Student: The target is a bacterial flavodoxin: MKKISIIYGSCTDHTKDAAEQIAALLAEYSPEVLNVAECNAESFTSADFLILGTSTWGCGDLQDDWVDVLDQLKTTDLSGKRVALFGLGDSSSFSDTFVDGMGELYEFFSDKNCQIVGSVSADGYSFDSSRAFINDEFVGLPLDSDNEDHLTKERIVAWVGGLKSSL

The starting minibinder is: MEALYRRFEPAFIEAADEFRRRGIPISGRAMVEVLKDEADGVTPLELYRVVLRLTKDYVAAHGIPYREQ

In silico complex, binder last:
């Protein structure tokens, strides 16, 4: 059975709540849900499929708890791991750095030769700029609890449904 | 951390003040890029941590929004 790990970094509950909704939709796979603050390199190497989430702070900063584990992962072999990304952002007040935290995760895990899956069309999003927006698509799922929380559940449902082809 | 904070604070404030004059957004990532050339003897992780602390203090002192999204 494939091991799915959902790993999130958050100081508030929004990114954690998204991780838990994703886990509920994948309940048949018995995914593990982990706070990145409690993870080490083995948390990543032991999974067959990684679903990674982060909030964004201020003008594009990655959530703090990710920093220590990414430093550990610099010397860790993750080649060929499948990785799906999700991120929280504020498309109105921080429209120039929308979900940039997710973009930073993308850059790191792409550099580790991971297989990034779960890209999302820009349809239905309004923003000025994002590090997670590459080749006319988001590299993962953007969520906006601050301005568009009424869309969070349907975005997660659609995204997870699409991910099942990559499991 | 306190020693690194005192070491980088003057250059941080100078760069952050310039960013504000030019209308450039202030972030920990942007400030790390500005200060990395002055970081001899400091690991990237140490620099990132001290710069994030400086960023949070600076934005609070100037009423600049800096929150989790």
């Amino acid at each position: 059975m494939k091991k799915i790990s959902i790993i999130y970094g958050s100081c508030t509950d929004h990114t954690k709540d998204a991780a838990e909704q994703i886990a509920a939709l994948l309940a048949e796979y018995s995914p593990e849900v982990l706070n990145v603050a409690e993870c080490n390199a083995e948390s990543f190497t032991s999974a067959d499929f990684l679903i990674l989430g982060t909030s964004t702070w201020g003008c594009g900063d990655l959530q703090d708890d990710w920093v220590d584990v990414l430093d550990q992962l610099k010397t860790t072999d993750l080649s060929g791991k499948r990785v799906a990304l999700f991120g929280l952002g504020d498309s109105s007040s921080f429209s120039d750095t929308f979900v940039d935290g997710m973009g930073e995760l993308y850059e790191f895990f792409s550099d580790k030769n991971c297989q990034i899956v779960g890209s999302v069309s820009a349809d239905g999003y309004s923003f000025d700029s994002s590090r997670a927006f590459i080749n006319d698509e988001f590299v993962g799922l953007p969520l906006d609890s601050d301005n568009e929380d009424h869309l969070t559940k349907e975005r997660i449902v659609a995204w997870v449904g699409g991910l099942k082809s990559s499991l | 951390m306190e020693a690194l904070y005192r070491r980088f604070e003057p250059a941080f404030i100078e760069a952050a003040d310039e960013f504000r004059r030019r209308g450039i957004p202030i972030s920990g990532r942007a400030m790390v890029e500005v200060l990395k050339d002055e970081a001899d003897g400091v690991t990237p992780l140490e620099l990132y941590r001290v710069v994030l602390r400086l960023t949070k203090d600076y934005v609070a002192a100037h009423g600049i929004p800096y929150r989790e999204q």

Tutor: All structures and binding changes here are computed predictions, not experimental observations.

Student: The binder's loop residue Glu68 hydrogen-bonds to the target's Ser10, Thr12 and Ser55, and to the backbone of Cys11 and Thr12. What does Glu68→Arg do?

Tutor: It is expected to hurt, and the model can no longer place the binder reliably. That cluster of hydroxyls and backbone amides probably suits a carboxylate better than a long, positive side chain.

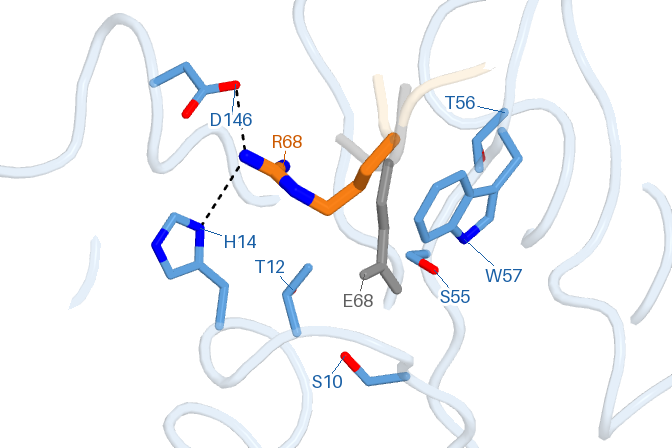
Glu68→Arg near target Ser10, Thr12 and Ser55, with the old side chain gray, the new one orange and target residues blue. These views use one predicted model apiece and draw its polar contacts as dashes; the description keeps to bonds found in a majority of the models.

Student: Val59, in the binder's third helix, makes no lasting target contact. What about Val59→Ala?

Tutor: This is expected to help greatly, and it becomes the best design so far. Ala59 makes no contact either, but binder Leu45 shifts from target Val67 to Leu70, and binder Tyr48 gains Leu62. The smaller side chain may let the helix settle differently.

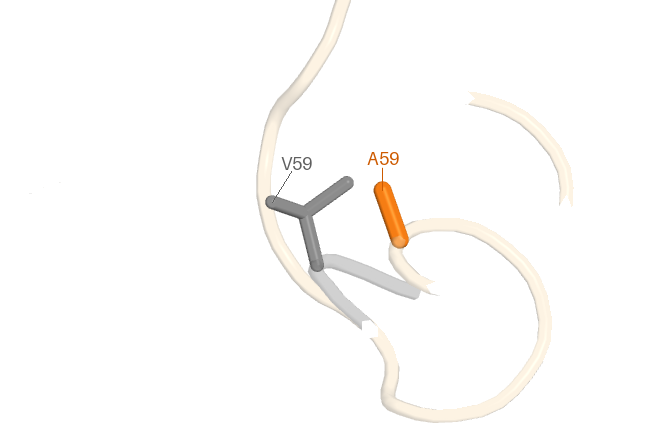
Val59→Ala, with no target residue close enough to draw.

Student: Keeping Ala59, what about Glu38→Arg, at a binder loop position with no steady target contact?

Tutor: Predicted binding hardly changes, so Glu38 stays. Arginine also finds no partner, which probably explains why the charge reversal matters so little.

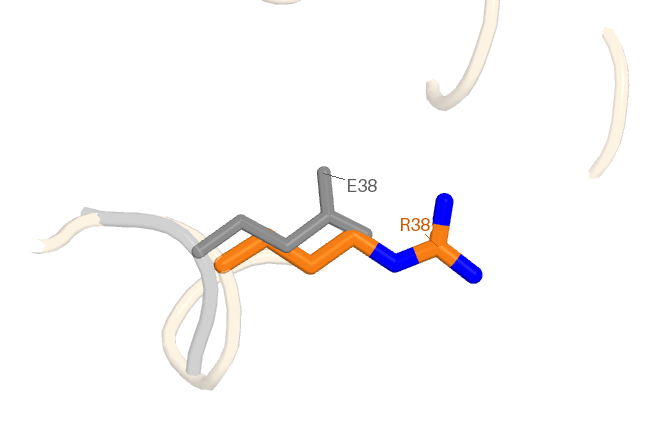
Glu38→Arg, with no target residue in range.

Student: Binder Pro25, in a loop, grazes target Cys59, while Leu52 in the third helix rests against target Asp61, Asp64 and Val67. And Pro25→Trp + Leu52→Phe?

Tutor: The pair is expected to hurt badly, leaving no dependable binding arrangement. Either larger ring could crowd the interface, but their effects cannot be separated.

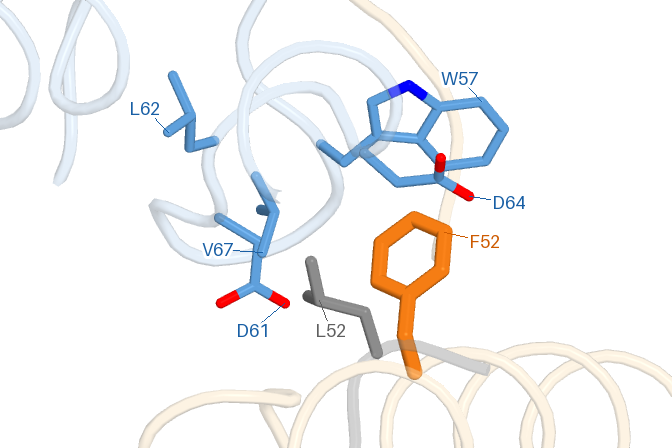
Leu52→Phe beside target Asp61, Asp64 and Val67.

Student: Gly28, in the binder's second helix, hydrogen-bonds through its backbone to target Asp61. Tyr48, in the third, lies against target Leu62 and Val67 and hydrogen-bonds to Glu104 and the Leu62 backbone. What about Gly28→Arg + Tyr48→Arg?

Tutor: Expect it to hurt severely; the predicted placement becomes uncertain. Even on this acidic surface, arginine may be too large for position 28 or a poor substitute for the ring at 48.

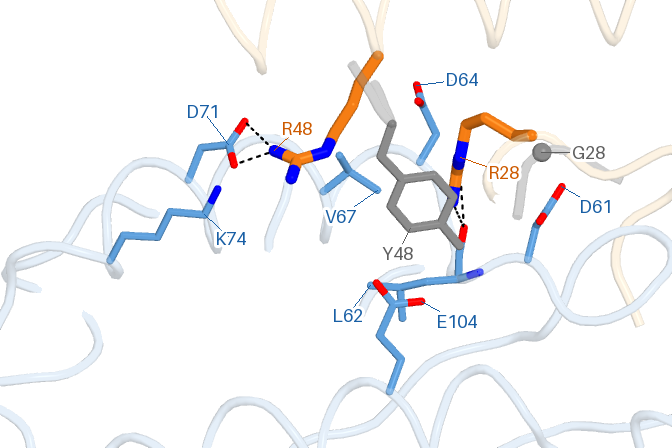
Gly28→Arg + Tyr48→Arg near target Asp61, Leu62, Val67 and Glu104.

Student: Neither Met31, in the binder's second helix, nor Glu38 touches the target consistently. How does Met31→Leu + Glu38→Arg fare?

Tutor: Together they are expected to help, and both enter the best design so far. Neither gains a contact, though binder Pro25 now sits more firmly against target Cys59. Since Arg38 alone changed little, Leu31 may be responsible, perhaps through the binder's internal packing.

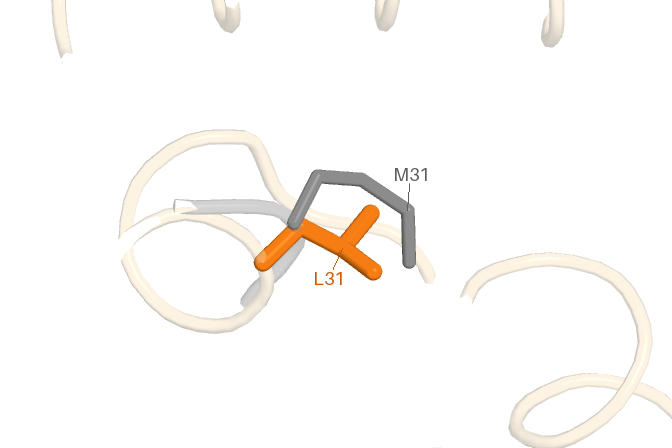
Met31→Leu, with no target residue near enough to show.

Student: Binder Tyr48 still meets target Leu62, Val67 and Glu104. Tyr66, in the binder's tail, lies against target Trp57 and Gly58 and hydrogen-bonds to Asp61. What about Tyr48→Ile + Tyr66→Phe?

Tutor: That is expected to hurt a great deal, and no trustworthy arrangement emerges. Both hydrogen-bonding hydroxyls disappear, along with one ring, and any of these losses could matter.

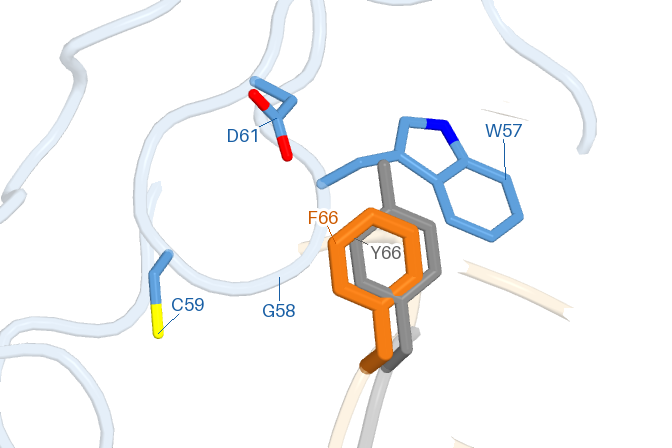
Tyr66→Phe near target Trp57, Gly58 and Asp61.

Student: And Tyr66→Val alone, changing the residue that meets target Trp57, Gly58 and Asp61?

Tutor: It too is expected to hurt badly, with the binder's position left in doubt. Valine is probably too short to cover that surface, and it has no hydroxyl for Asp61.

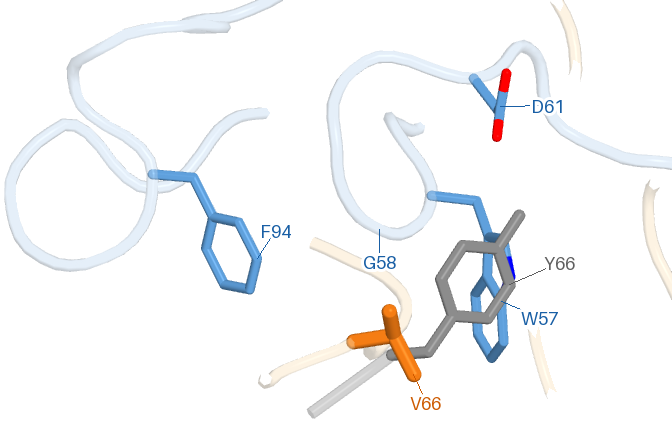
Tyr66→Val beside target Trp57, Gly58 and Asp61.

Student: The binder ends in Gln69, which contacts target Thr56, Gly89, Asp90 and Phe94. It hydrogen-bonds backbone to backbone with Thr56, and also to the Gly58 and Asp90 backbones. What does Gln69→Asn do?

Tutor: Shortening it is expected to hurt. Asparagine keeps the bonds to Thr56 and Gly58 and adds another to Thr56, but loses the Gly89 contact and the Asp90 bond. Glutamine's extra carbon seems to supply the necessary reach.

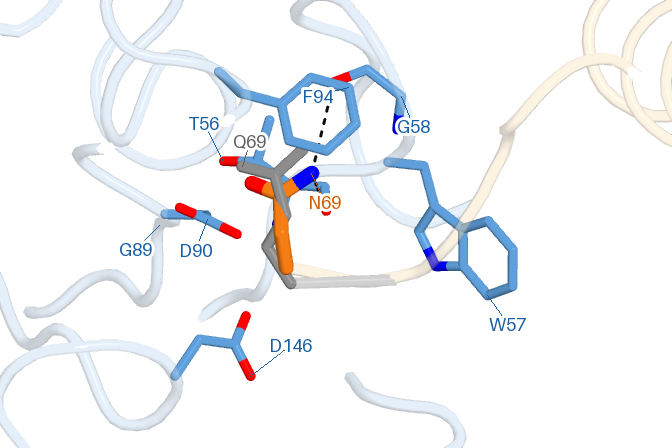
Gln69→Asn among target Thr56, Gly58, Gly89, Asp90 and Phe94.

Student: Returning to binder Tyr66, against target Trp57, Gly58 and Asp61, what about Tyr66→Ile?

Tutor: Isoleucine is expected to hurt substantially. It touches only Gly58, and binder Glu68 loses a hydrogen bond to target Thr12. Binder Tyr48 picks up a bond to Asp61, apparently without compensating. As with valine, a greasy branched chain seems unable to replace the ring and hydroxyl.

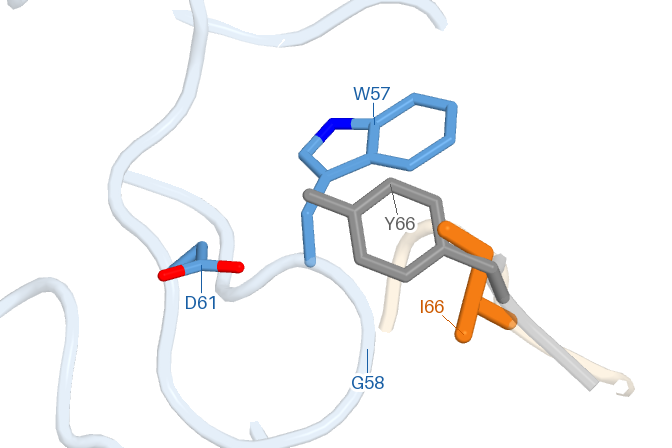
Tyr66→Ile near target Trp57, Gly58 and Asp61.

Student: Ser27, in the loop before the binder's second helix, rests against target Cys59. What happens with Ser27→Asn?

Tutor: The change is expected to hurt considerably. Yet asparagine keeps that contact and adds hydrogen bonds to target Asp61 and the Cys59 backbone, while binder Arg29 gains contact with target Glu104. The contacts do not explain this result.

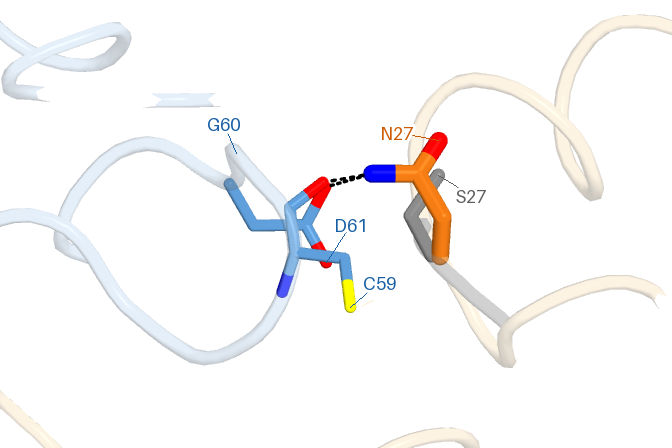
Ser27→Asn beside target Cys59, Gly60 and Asp61.

Student: Binder Gly28 and Tyr66 both hydrogen-bond to target Asp61, and the tyrosine also covers Trp57 and Gly58. What about Gly28→Ile + Tyr66→His?

Tutor: This combination is expected to hurt heavily, and the model finds no convincing fit. Isoleucine may crowd the backbone's approach to Asp61, or histidine may fall short of it.

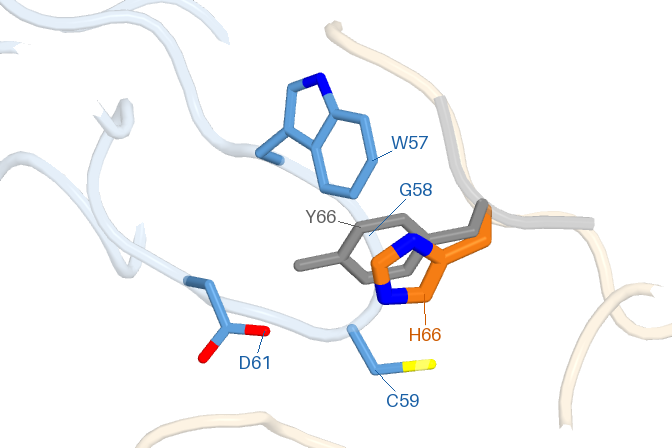
Tyr66→His near target Trp57, Gly58 and Asp61.

Student: Beside Tyr48, with its contacts to target Leu62, Val67 and Glu104, binder Arg49 touches target Val67 and forms salt bridges with Asp64 and Asp68. How about Tyr48→Val + Arg49→Ile?

Tutor: They are expected to hurt markedly. Val48 touches only Val67, and Ile49 merely brushes it. The hydrogen bonds and salt bridges vanish together, suggesting that this patch needs long side chains with polar tips.

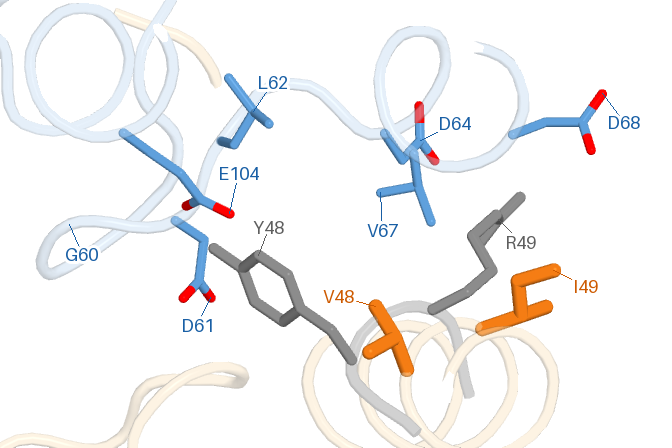
Tyr48→Val + Arg49→Ile facing target Leu62, Asp64, Val67, Asp68 and Glu104.

Student: Binder Leu52 sits against target Asp61, Asp64 and Val67, and Glu68 hydrogen-bonds to target Cys11, Thr12 and Ser55. What about Leu52→Tyr + Glu68→Gln?

Tutor: Expect these to hurt badly, with no reliable placement. Tyrosine may be too bulky, or neutral glutamine may hold the target loop less well than a carboxylate.

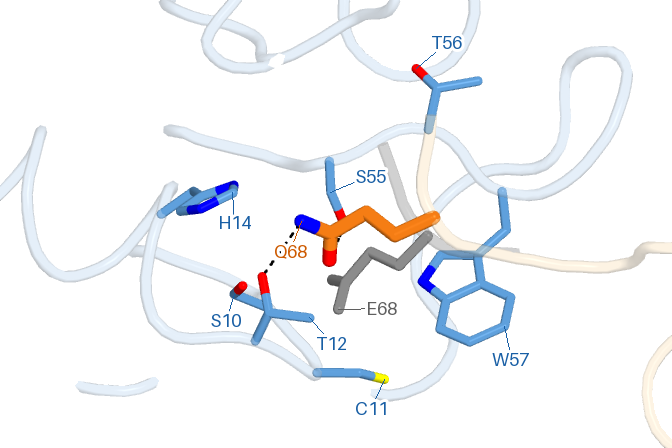
Glu68→Gln near target Ser10, Cys11, Thr12 and Ser55.

Student: Arg29, in the binder's second helix, bonds through its backbone to target Asp61 and lies near Arg131. Glu46, in the third helix, lies near target Asp71. What does Arg29→Leu + Glu46→Leu do?

Tutor: It is expected to help, giving a new best design so far. Leu29 keeps the backbone bond and rests against target Glu104, while Leu46 grazes Asp71. Binder Ser27 gains a hydrogen bond to the target's Cys59 backbone, and binder Thr43 gains one to Asp71. Relief of like-charge repulsion is a plausible reason, though neither mutation can be credited alone.

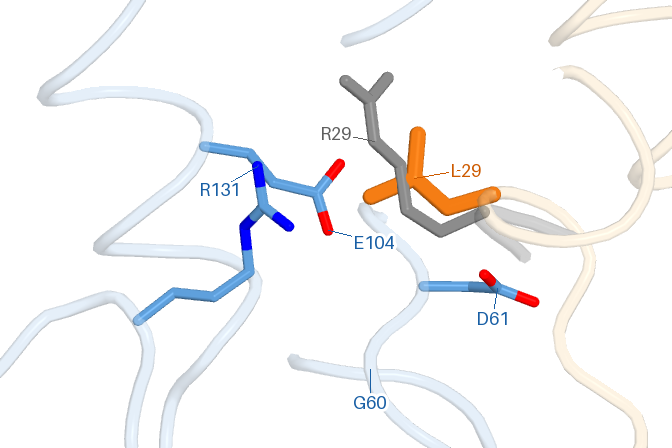
Arg29→Leu near target Asp61, Glu104 and Arg131.

Student: Leu29 now meets target Asp61 and Glu104. Arg67, in the binder's tail, bonds backbone to backbone with target Gly58, touches Phe94 and forms salt bridges with Asp90 and Asp146. What about Leu29→Arg + Arg67→Gln?

Tutor: That is expected to hurt greatly. Arg29 forms a salt bridge with Glu104 but is again near Arg131, and Gln67 keeps only the backbone bond. Lost salt bridges and renewed repulsion could both contribute.

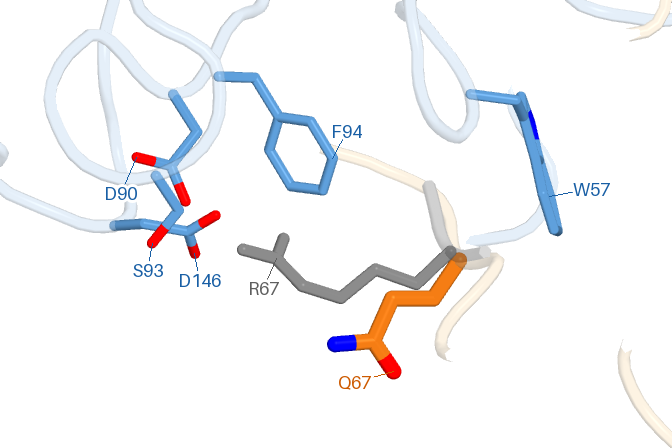
Arg67→Gln near target Asp90, Phe94 and Asp146.

Student: Which design is best overall?

Tutor: The one carrying Arg29→Leu + Met31→Leu + Glu38→Arg + Glu46→Leu + Val59→Ala, which is predicted to bind far better than the start: MEALYRRFEPAFIEAADEFRRRGIPISGLALVEVLKDRADGVTPLLLYRVVLRLTKDYAAAHGIPYREQ

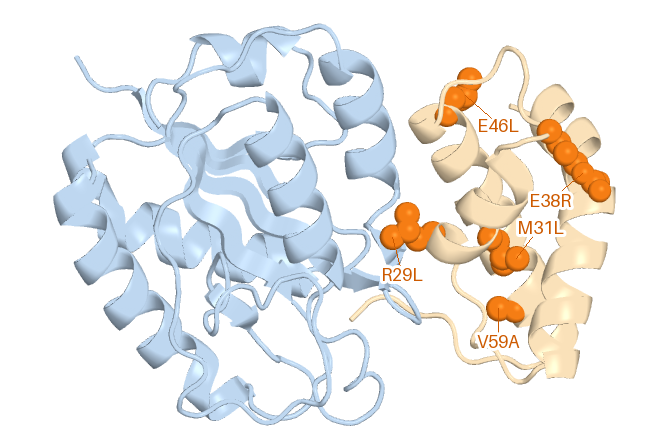
The whole final complex, with the target pale blue, the binder pale orange and the changed side chains as orange spheres.

Student: What does this target want from a binder?

Tutor: The predictions favor a tail with Tyr66 against target Trp57 and Asp61, a carboxylate at 68 for the target's Ser10–Thr12 loop, and full-length Gln69 reaching the target's Asp90 backbone. They also favor small Ser27 near target Cys59.

Evidence from paired mutations is less certain, but supports binder Gly28 beside target Asp61, Tyr48 and Leu52 around target Val67, and positive Arg49 and Arg67 facing target aspartates. It also suggests avoiding like charges near target Arg131 and Asp71, and extra bulk at binder positions 28 and 52.

Away from the interface, the predictions favor small Ala59 and probably Leu31, so positions without target contacts deserve attention too.